Designing a minibinder against a bacterial homeodomain protein

The target was a bacterial phBC6A51-type homeodomain-containing protein, or possibly one domain of it. Its site was largely helical, mixing hydrophobic side chains with polar and charged ones.

Target sequence: MLNPTILKRQQQQKELLLQQLKKTPIIQIACEKIQLSRATYYRWRKEDTEFQQAIDQALSEGTKLINDLAESQLLTAIRNNKMPAIIFWLKHHHQNYSNKVQISGELKTQNQELSPEQENLMKQALRLAGLPEN

The starting binder, with 93 residues in three helices: SEEEERAEARNRFVAEIIITLLPQVLIPEEDEMDTEDGLEINIDISEDAIKLLEAILEKVPGLSPELASLIRSVIRLFKRQREALRRRLAALQ

Folding the sequences together gives this model.
Amino acid sequence: MLNPTILKRQQQQKELLLQQLKKTPIIQIACEKIQLSRATYYRWRKEDTEFQQAIDQALSEGTKLINDLAESQLLTAIRNNKMPAIIFWLKHHHQNYSNKVQISGELKTQNQELSPEQENLMKQALRLAGLPEN
Amino acid sequence: SEEEERAEARNRFVAEIIITLLPQVLIPEEDEMDTEDGLEINIDISEDAIKLLEAILEKVPGLSPELASLIRSVIRLFKRQREALRRRLAALQ
Repeated sequence: MLNPTILKRQQQQKELLLQQLKKTPIIQIACEKIQLSRATYYRWRKEDTEFQQAIDQALSEGTKLINDLAESQLLTAIRNNKMPAIIFWLKHHHQNYSNKVQISGELKTQNQELSPEQENLMKQALRLAGLPEN
Repeated sequence: SEEEERAEARNRFVAEIIITLLPQVLIPEEDEMDTEDGLEINIDISEDAIKLLEAILEKVPGLSPELASLIRSVIRLFKRQREALRRRLAALQ
């Protein structure tokens, strides 16, 4: 029998993963964002039928958004033609969102400044994503 | 409406892709600019980013005019970066 505190924490992590998948329906990225190992995810999926069904429903909802983007052409290009760089880029997606205020500051502290054009494009992208423009 | 919500979500997701791509294309790893292999990798990264953005413009329906304009501007920026990397590679050869 698992400790009740451990069971509560597991349930919280399962709920966080489900919320992430509705926004970004890519298991590897969602797991990384909530600091959940893929092995733990696989074990939960195998052991917990209710979780398996909830995951599949969340993936279906998120995939609906991606299908509106172009019948998964975006995901196919990401997965099949440039897997190492695109997987690295997708993994940093969560870190970049967590550090979105720091994107400009981090770039400046690396002795590299964005040109005014590059900063303007970044600000436009942040605005269109609904993120702070600082 | 449901369709408007899906379009808004699509536009937000595409903008998030751009936010992720900008530093990856524009800021090569420091040691990559000193070798032919490093320059070739960053040329490939630029090529792949351009192809992805061009596919989004062609295939994703309902992009707002503002987002489509942003994508075109980012493509132009990445093409300039690619050409600068190509010139530097040629100088090493």

All structures and binding effects here were predicted from modelled interfaces, not measured. Each round mutated the best design so far and was compared with it.

Carrying P61K, the binder was predicted to bind better than the starting design. Neither proline nor lysine at this loop position touched the target steadily, but the pose shifted and binder Asn42 gained a hydrogen bond to target Arg38. The benefit may have been indirect, perhaps from a less constrained loop. P61K was kept.

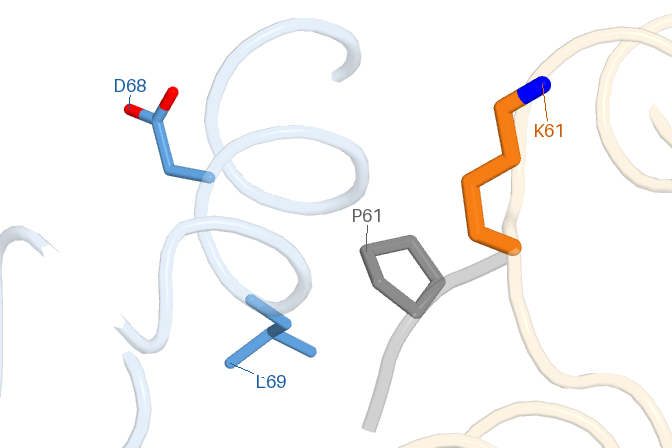
P61K near target Asp68 and Leu69, with the old side chain gray, the new one orange and target residues blue. Here and below, any dashes link polar atoms that lie close in one sampled model; a bond that most other predictions lack is treated as absent in the text.

Following T20E, the complex showed impaired predicted binding. In helix 1, binder Thr20 had rested on target Ile29, whereas glutamate lay against target His93 in a shifted pose. Binder Phe13 lost target Ile66, and the new hydrogen bond to target Arg38 disappeared. A charged side chain probably suited the hydrophobic isoleucine poorly.

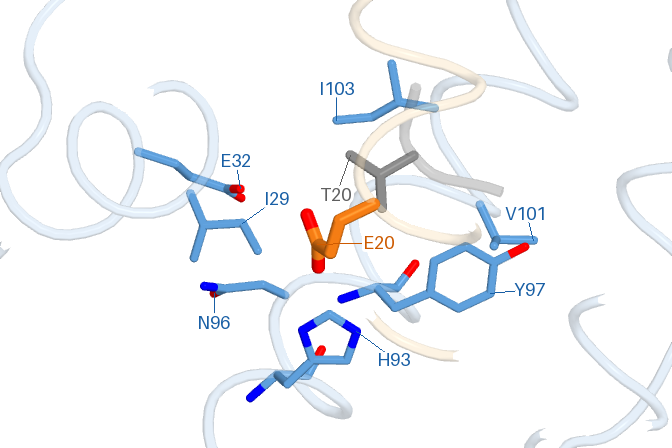
T20E with target Ile29, Glu32 and His93.

With L22F+Q24D+E32Y, predicted binding came out far weaker, with no reliable pose. In the binder, Leu22 had packed against target Met122, Gln24 had hydrogen-bonded to target Glu32, and the loop's Glu32 had formed a salt bridge with target Arg38. Aspartate could repel the target glutamate and tyrosine cannot form a salt bridge, but the effects could not be separated.

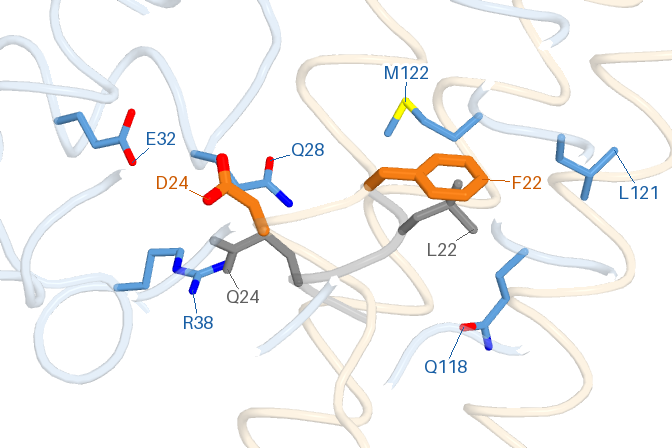
Q24D and L22F with target Gln28, Glu32, Arg38 and Met122.

For predicted binding, E29Y was harmful. Binder Glu29, in the loop, had formed a salt bridge with target Arg38, while tyrosine lay against target Gln110. The pose shifted, adding packing on target Leu121 and Met122 but also breaking binder Glu32's salt bridge. The acidic loop seemed to help hold the binder at that arginine.

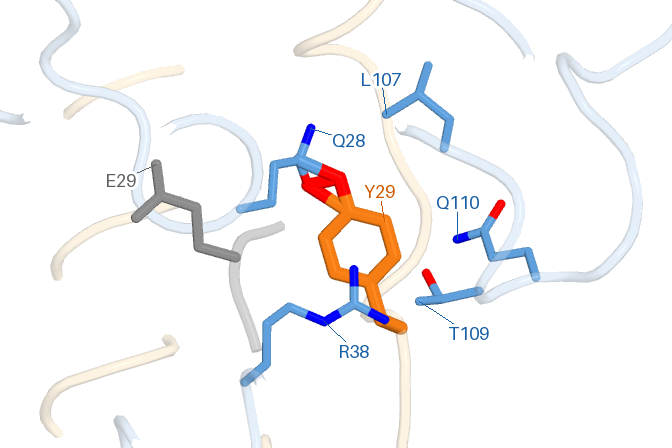
E29Y with target Arg38 and Gln110, the old binder laid onto the new pose.

The effect of T20E+K59E was to reduce predicted binding. Binder Thr20 had sat on target Ile29, and Lys59 in helix 2 had only grazed target Asn67. The variant could not be placed confidently. Since T20E had already hurt alone, this said little about K59E.

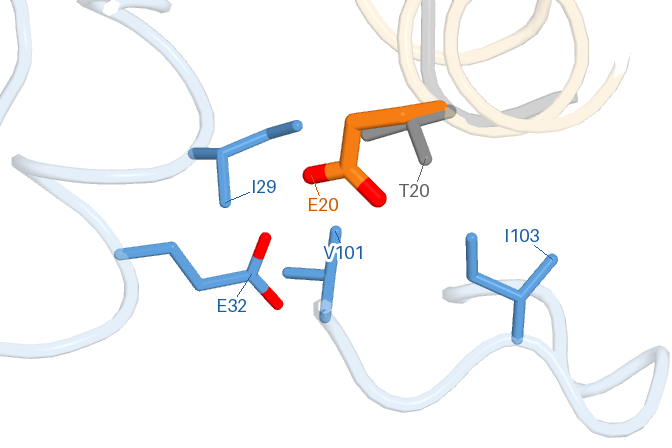
T20E laid onto the earlier pose, with target Ile29 and Glu32.

What V60H+E66W did to predicted binding was weaken it greatly, leaving the pose uncertain. Binder Val60, in a loop, had packed on target Ile66, while Glu66 in helix 3 had brushed target Leu128. Either bulky ring might have crowded the interface.

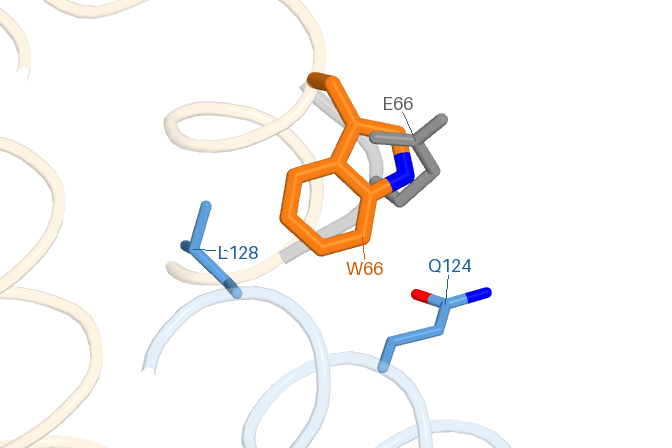
E66W with target Gln124 and Leu128.

Carrying A15V+D44K, the binder was expected to bind far worse, and no dependable pose emerged. Binder Ala15 in helix 1 had nestled against target Leu128 and Ala129, and Asp44 in helix 2 against target Tyr42. Valine may have been too large, although the charge reversal could also have contributed.

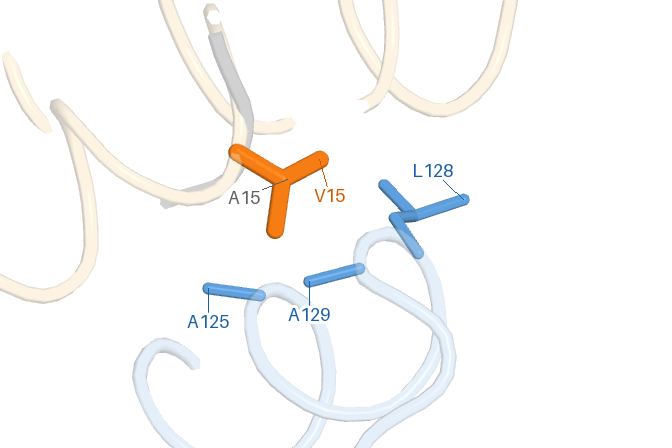
A15V laid onto the earlier pose, with target Ala125, Leu128 and Ala129.

Following L22K, modelled binding was severely impaired, with no convincing pose. Binder Leu22 had covered target Met122. Lysine would bring a charge to that hydrophobic surface, and the cost of stripping away its water plausibly explained the loss.

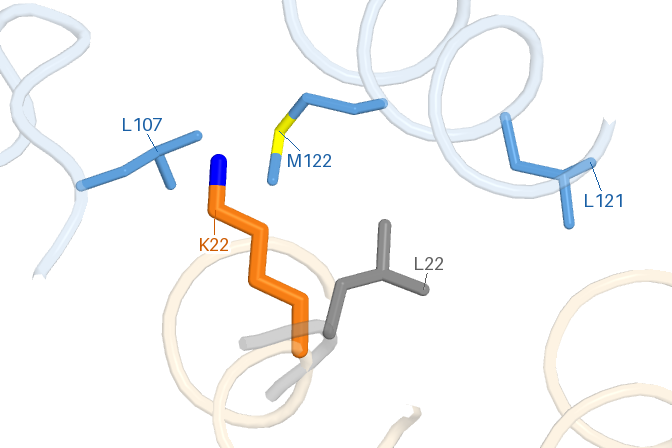
L22K laid onto the earlier pose, with target Leu121 and Met122.

With V60L+S73F, computed binding came out far weaker and the pose was unresolved. Binder Val60 had met target Ile66, and Ser73 in helix 3 had just reached target Leu121. Both replacements were larger and hydrophobic, so room may have been lacking at one or both.

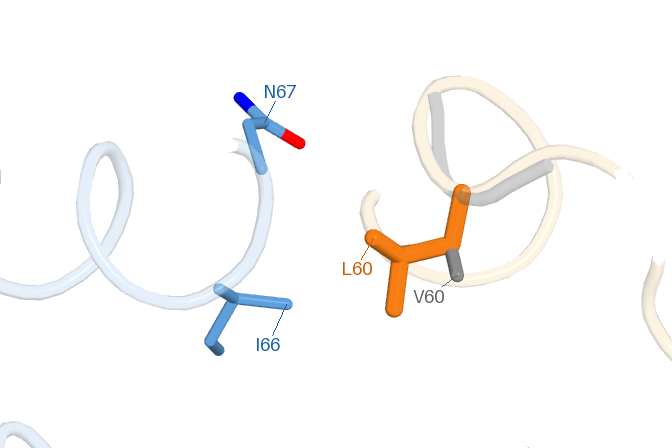
V60L laid onto the earlier pose, with target Ile66 and Asn67.

For predicted binding, D44E+L70Q+L77K was very harmful, yielding no trustworthy pose. Binder Asp44 had touched target Tyr42. In helix 3, Leu70 had packed on target Leu121, Gln124, Ala125 and Leu128, and Leu77 on target Gln118 and Leu121. Making this hydrophobic face polar was a likely cause, though no mutation was isolated.

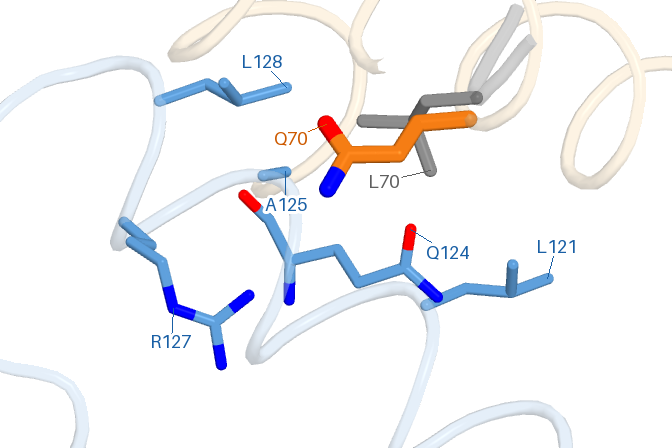
L70Q laid onto the earlier pose, with target Leu121, Gln124, Ala125 and Leu128.

The effect of E16Q+I27F+L52S was a large improvement in predicted binding. Binder Glu16 had skimmed target Ala129, whereas glutamine packed on target Ile78. The loop's Ile27 had grazed target Arg38 and Gln112, whereas phenylalanine packed on target Trp89 and Leu114. Position 52 in helix 2 stayed marginal, near target Ile26.

Elsewhere, binder Arg6 and Lys59 gained hydrogen bonds to the target's Asn67 backbone and Ser60, respectively, and Leu21 reached target Ile26, though Phe13 left target Leu69. Removing a charge and adding an aromatic ring could both suit hydrophobic neighbors, but the credit belonged to the whole set, which was kept.

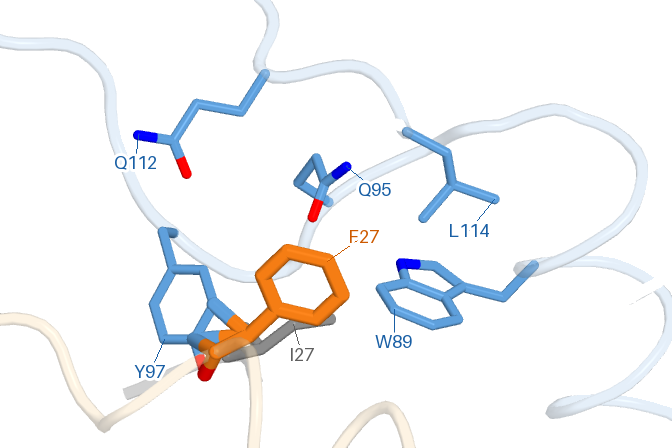
I27F with target Trp89, Gln112 and Leu114, the old binder laid onto the new pose.

What L22F did to predicted binding was weaken it sharply. The binder's phenylalanine retained target Met122 and added Leu121, and some contacts formed elsewhere. However, binder Arg6, Gln16 and Ile45 lost target Asn67, Ile78 and Gln28, respectively. Together with L22K, this suggested that position 22 needed leucine's size and shape as well as its hydrophobicity.

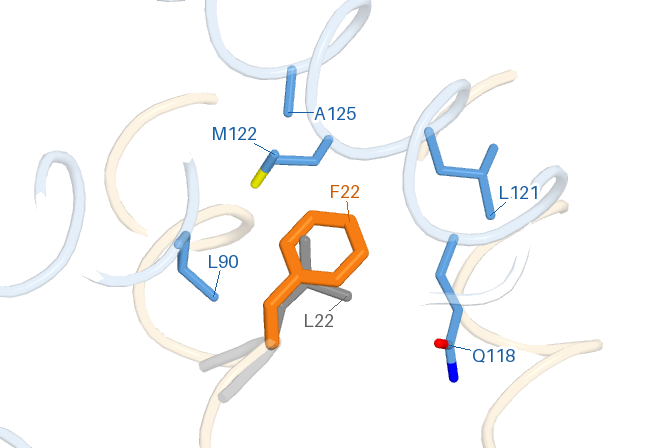
L22F with target Leu121 and Met122.

Carrying F13Y+D44G+I45V, the binder was predicted to bind like the best design so far, and the set was not adopted. Binder Tyr13 preserved phenylalanine's packing on target Ile66, Leu74, Ala77 and Ile78. In helix 2, Gly44 gave up packing on target Tyr42 and Val45 lost target Arg38, but both made backbone hydrogen bonds to that tyrosine, perhaps compensating.

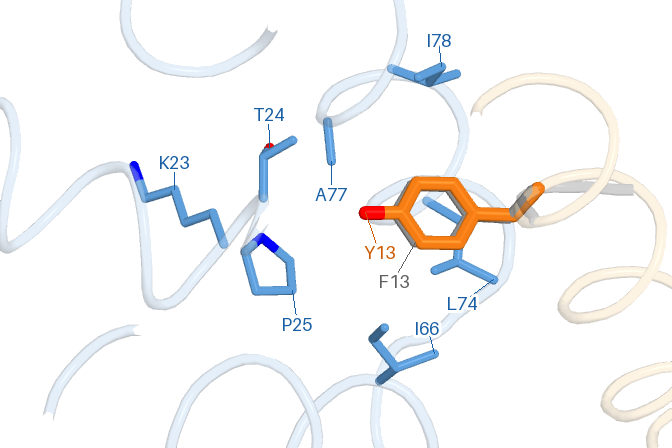
F13Y with target Ile66, Leu74, Ala77 and Ile78.

Following A9G+A15I+R88L, predicted binding was badly impaired and no pose was credible. Binder Ala9 had touched target Glu71, Ala15 had fitted against target Leu128 and Ala129, and Arg88 had made no steady contact. Enlarging Ala15 had again accompanied a large loss, but glycine might also have destabilized helix 1.

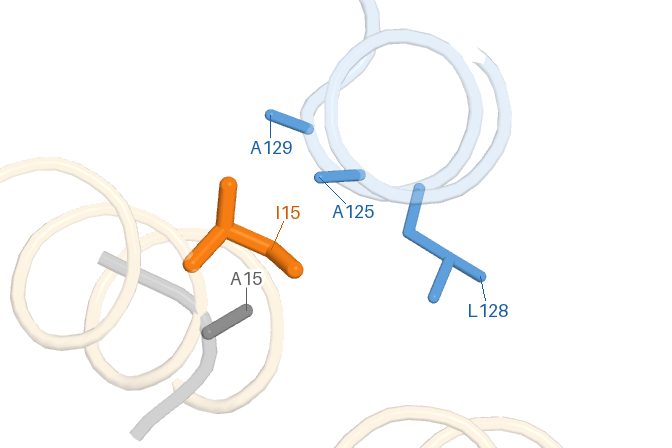
A15I with target Ala125, Leu128 and Ala129.

With P23S, modelled binding came out far weaker. Binder Pro23 in helix 1 had packed on target Trp89, while serine only brushed target Met122. Binder Arg6, Leu21 and Ile45 also lost contacts. Proline's nonpolar ring, or the shape it imposed on the helix, probably helped seat the binder.

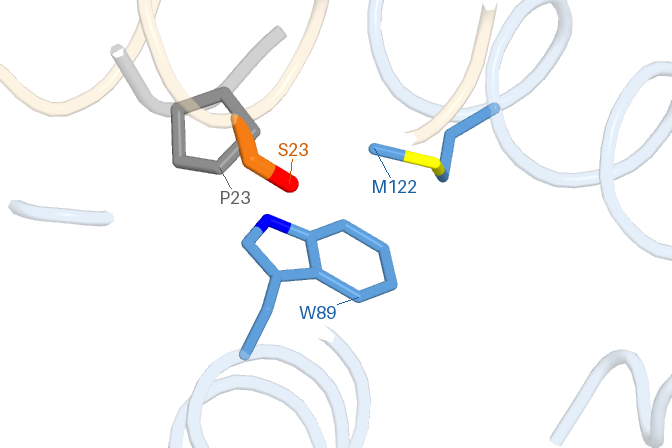
P23S with target Trp89 and Met122.

For predicted binding, M33R+K59E was beneficial, and both mutations were kept. In the loop, binder Met33 had lacked steady contact, while arginine lightly touched target Gln110 and Gln112. Binder Glu59 lost lysine's hydrogen bond to target Ser60 but retained target Thr63, Lys64 and Asn67, and Gln24 gained a backbone hydrogen bond to target Arg38. An acid beside target Lys64 may have helped, though neither mutation was tested alone.

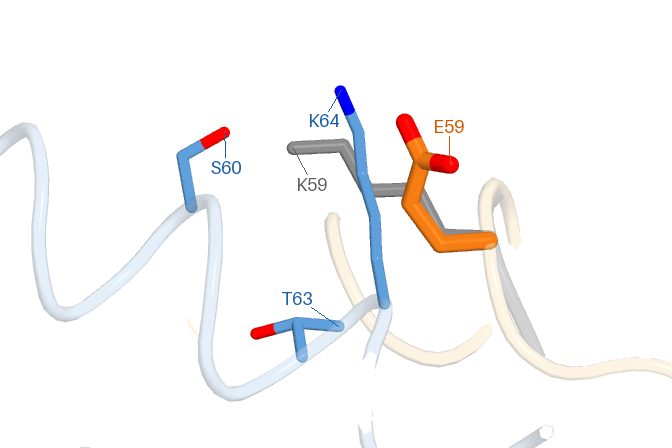
K59E with target Ser60, Thr63 and Lys64.

The effect of I45V on predicted binding was negligible, and it was not retained. Like isoleucine, the binder's valine packed on target Gln28, Arg38 and Tyr42, so the extra carbon seemed dispensable.

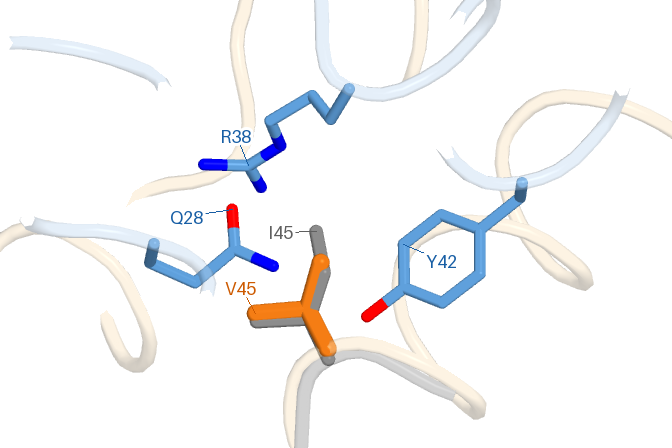
I45V with target Gln28, Arg38 and Tyr42.

The best design overall carried E16Q+I27F+M33R+L52S+K59E+P61K. It was predicted to bind far better than the start, with a confidently modelled interface.

Its sequence: SEEEERAEARNRFVAQIIITLLPQVLFPEEDERDTEDGLEINIDISEDAIKSLEAILEEVKGLSPELASLIRSVIRLFKRQREALRRRLAALQ

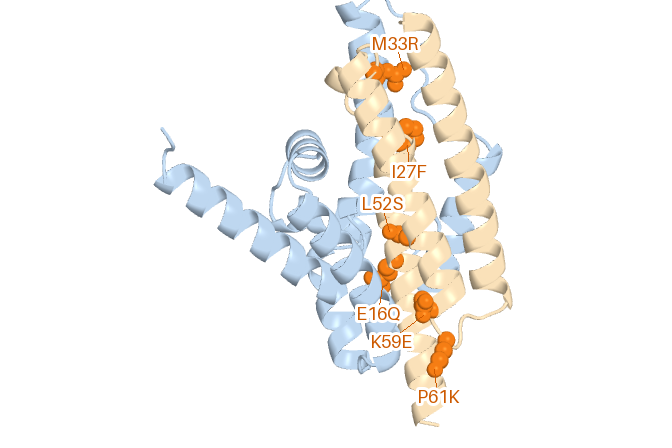
The final complex, with the target pale blue, the binder pale orange and side chains differing from the start as orange spheres.

The predictions favored a closely fitted hydrophobic core. Binder Leu22 belonged on target Met122 and Pro23 near target Trp89 and Leu90, with Thr20 rather than glutamate on target Ile29. Combined mutations more tentatively supported a small Ala15 against target Leu128 and Ala129, a compact Val60 on target Ile66, and Leu70 and Leu77 along the target helix bearing Leu121. They also supported an aromatic ring at binder position 13 and neutral Gln16 by target Ile78, with Phe27 on target Leu114.

Around that core, the predictions favored acidic binder residues at 29 and 32 near target Arg38, lysine over proline at 61, and the pairing of Arg33 with Glu59. Position 45 accepted isoleucine or valine. They disfavored putting charge against hydrophobic target residues, removing the loop's acids, and adding bulk where the fit was already close.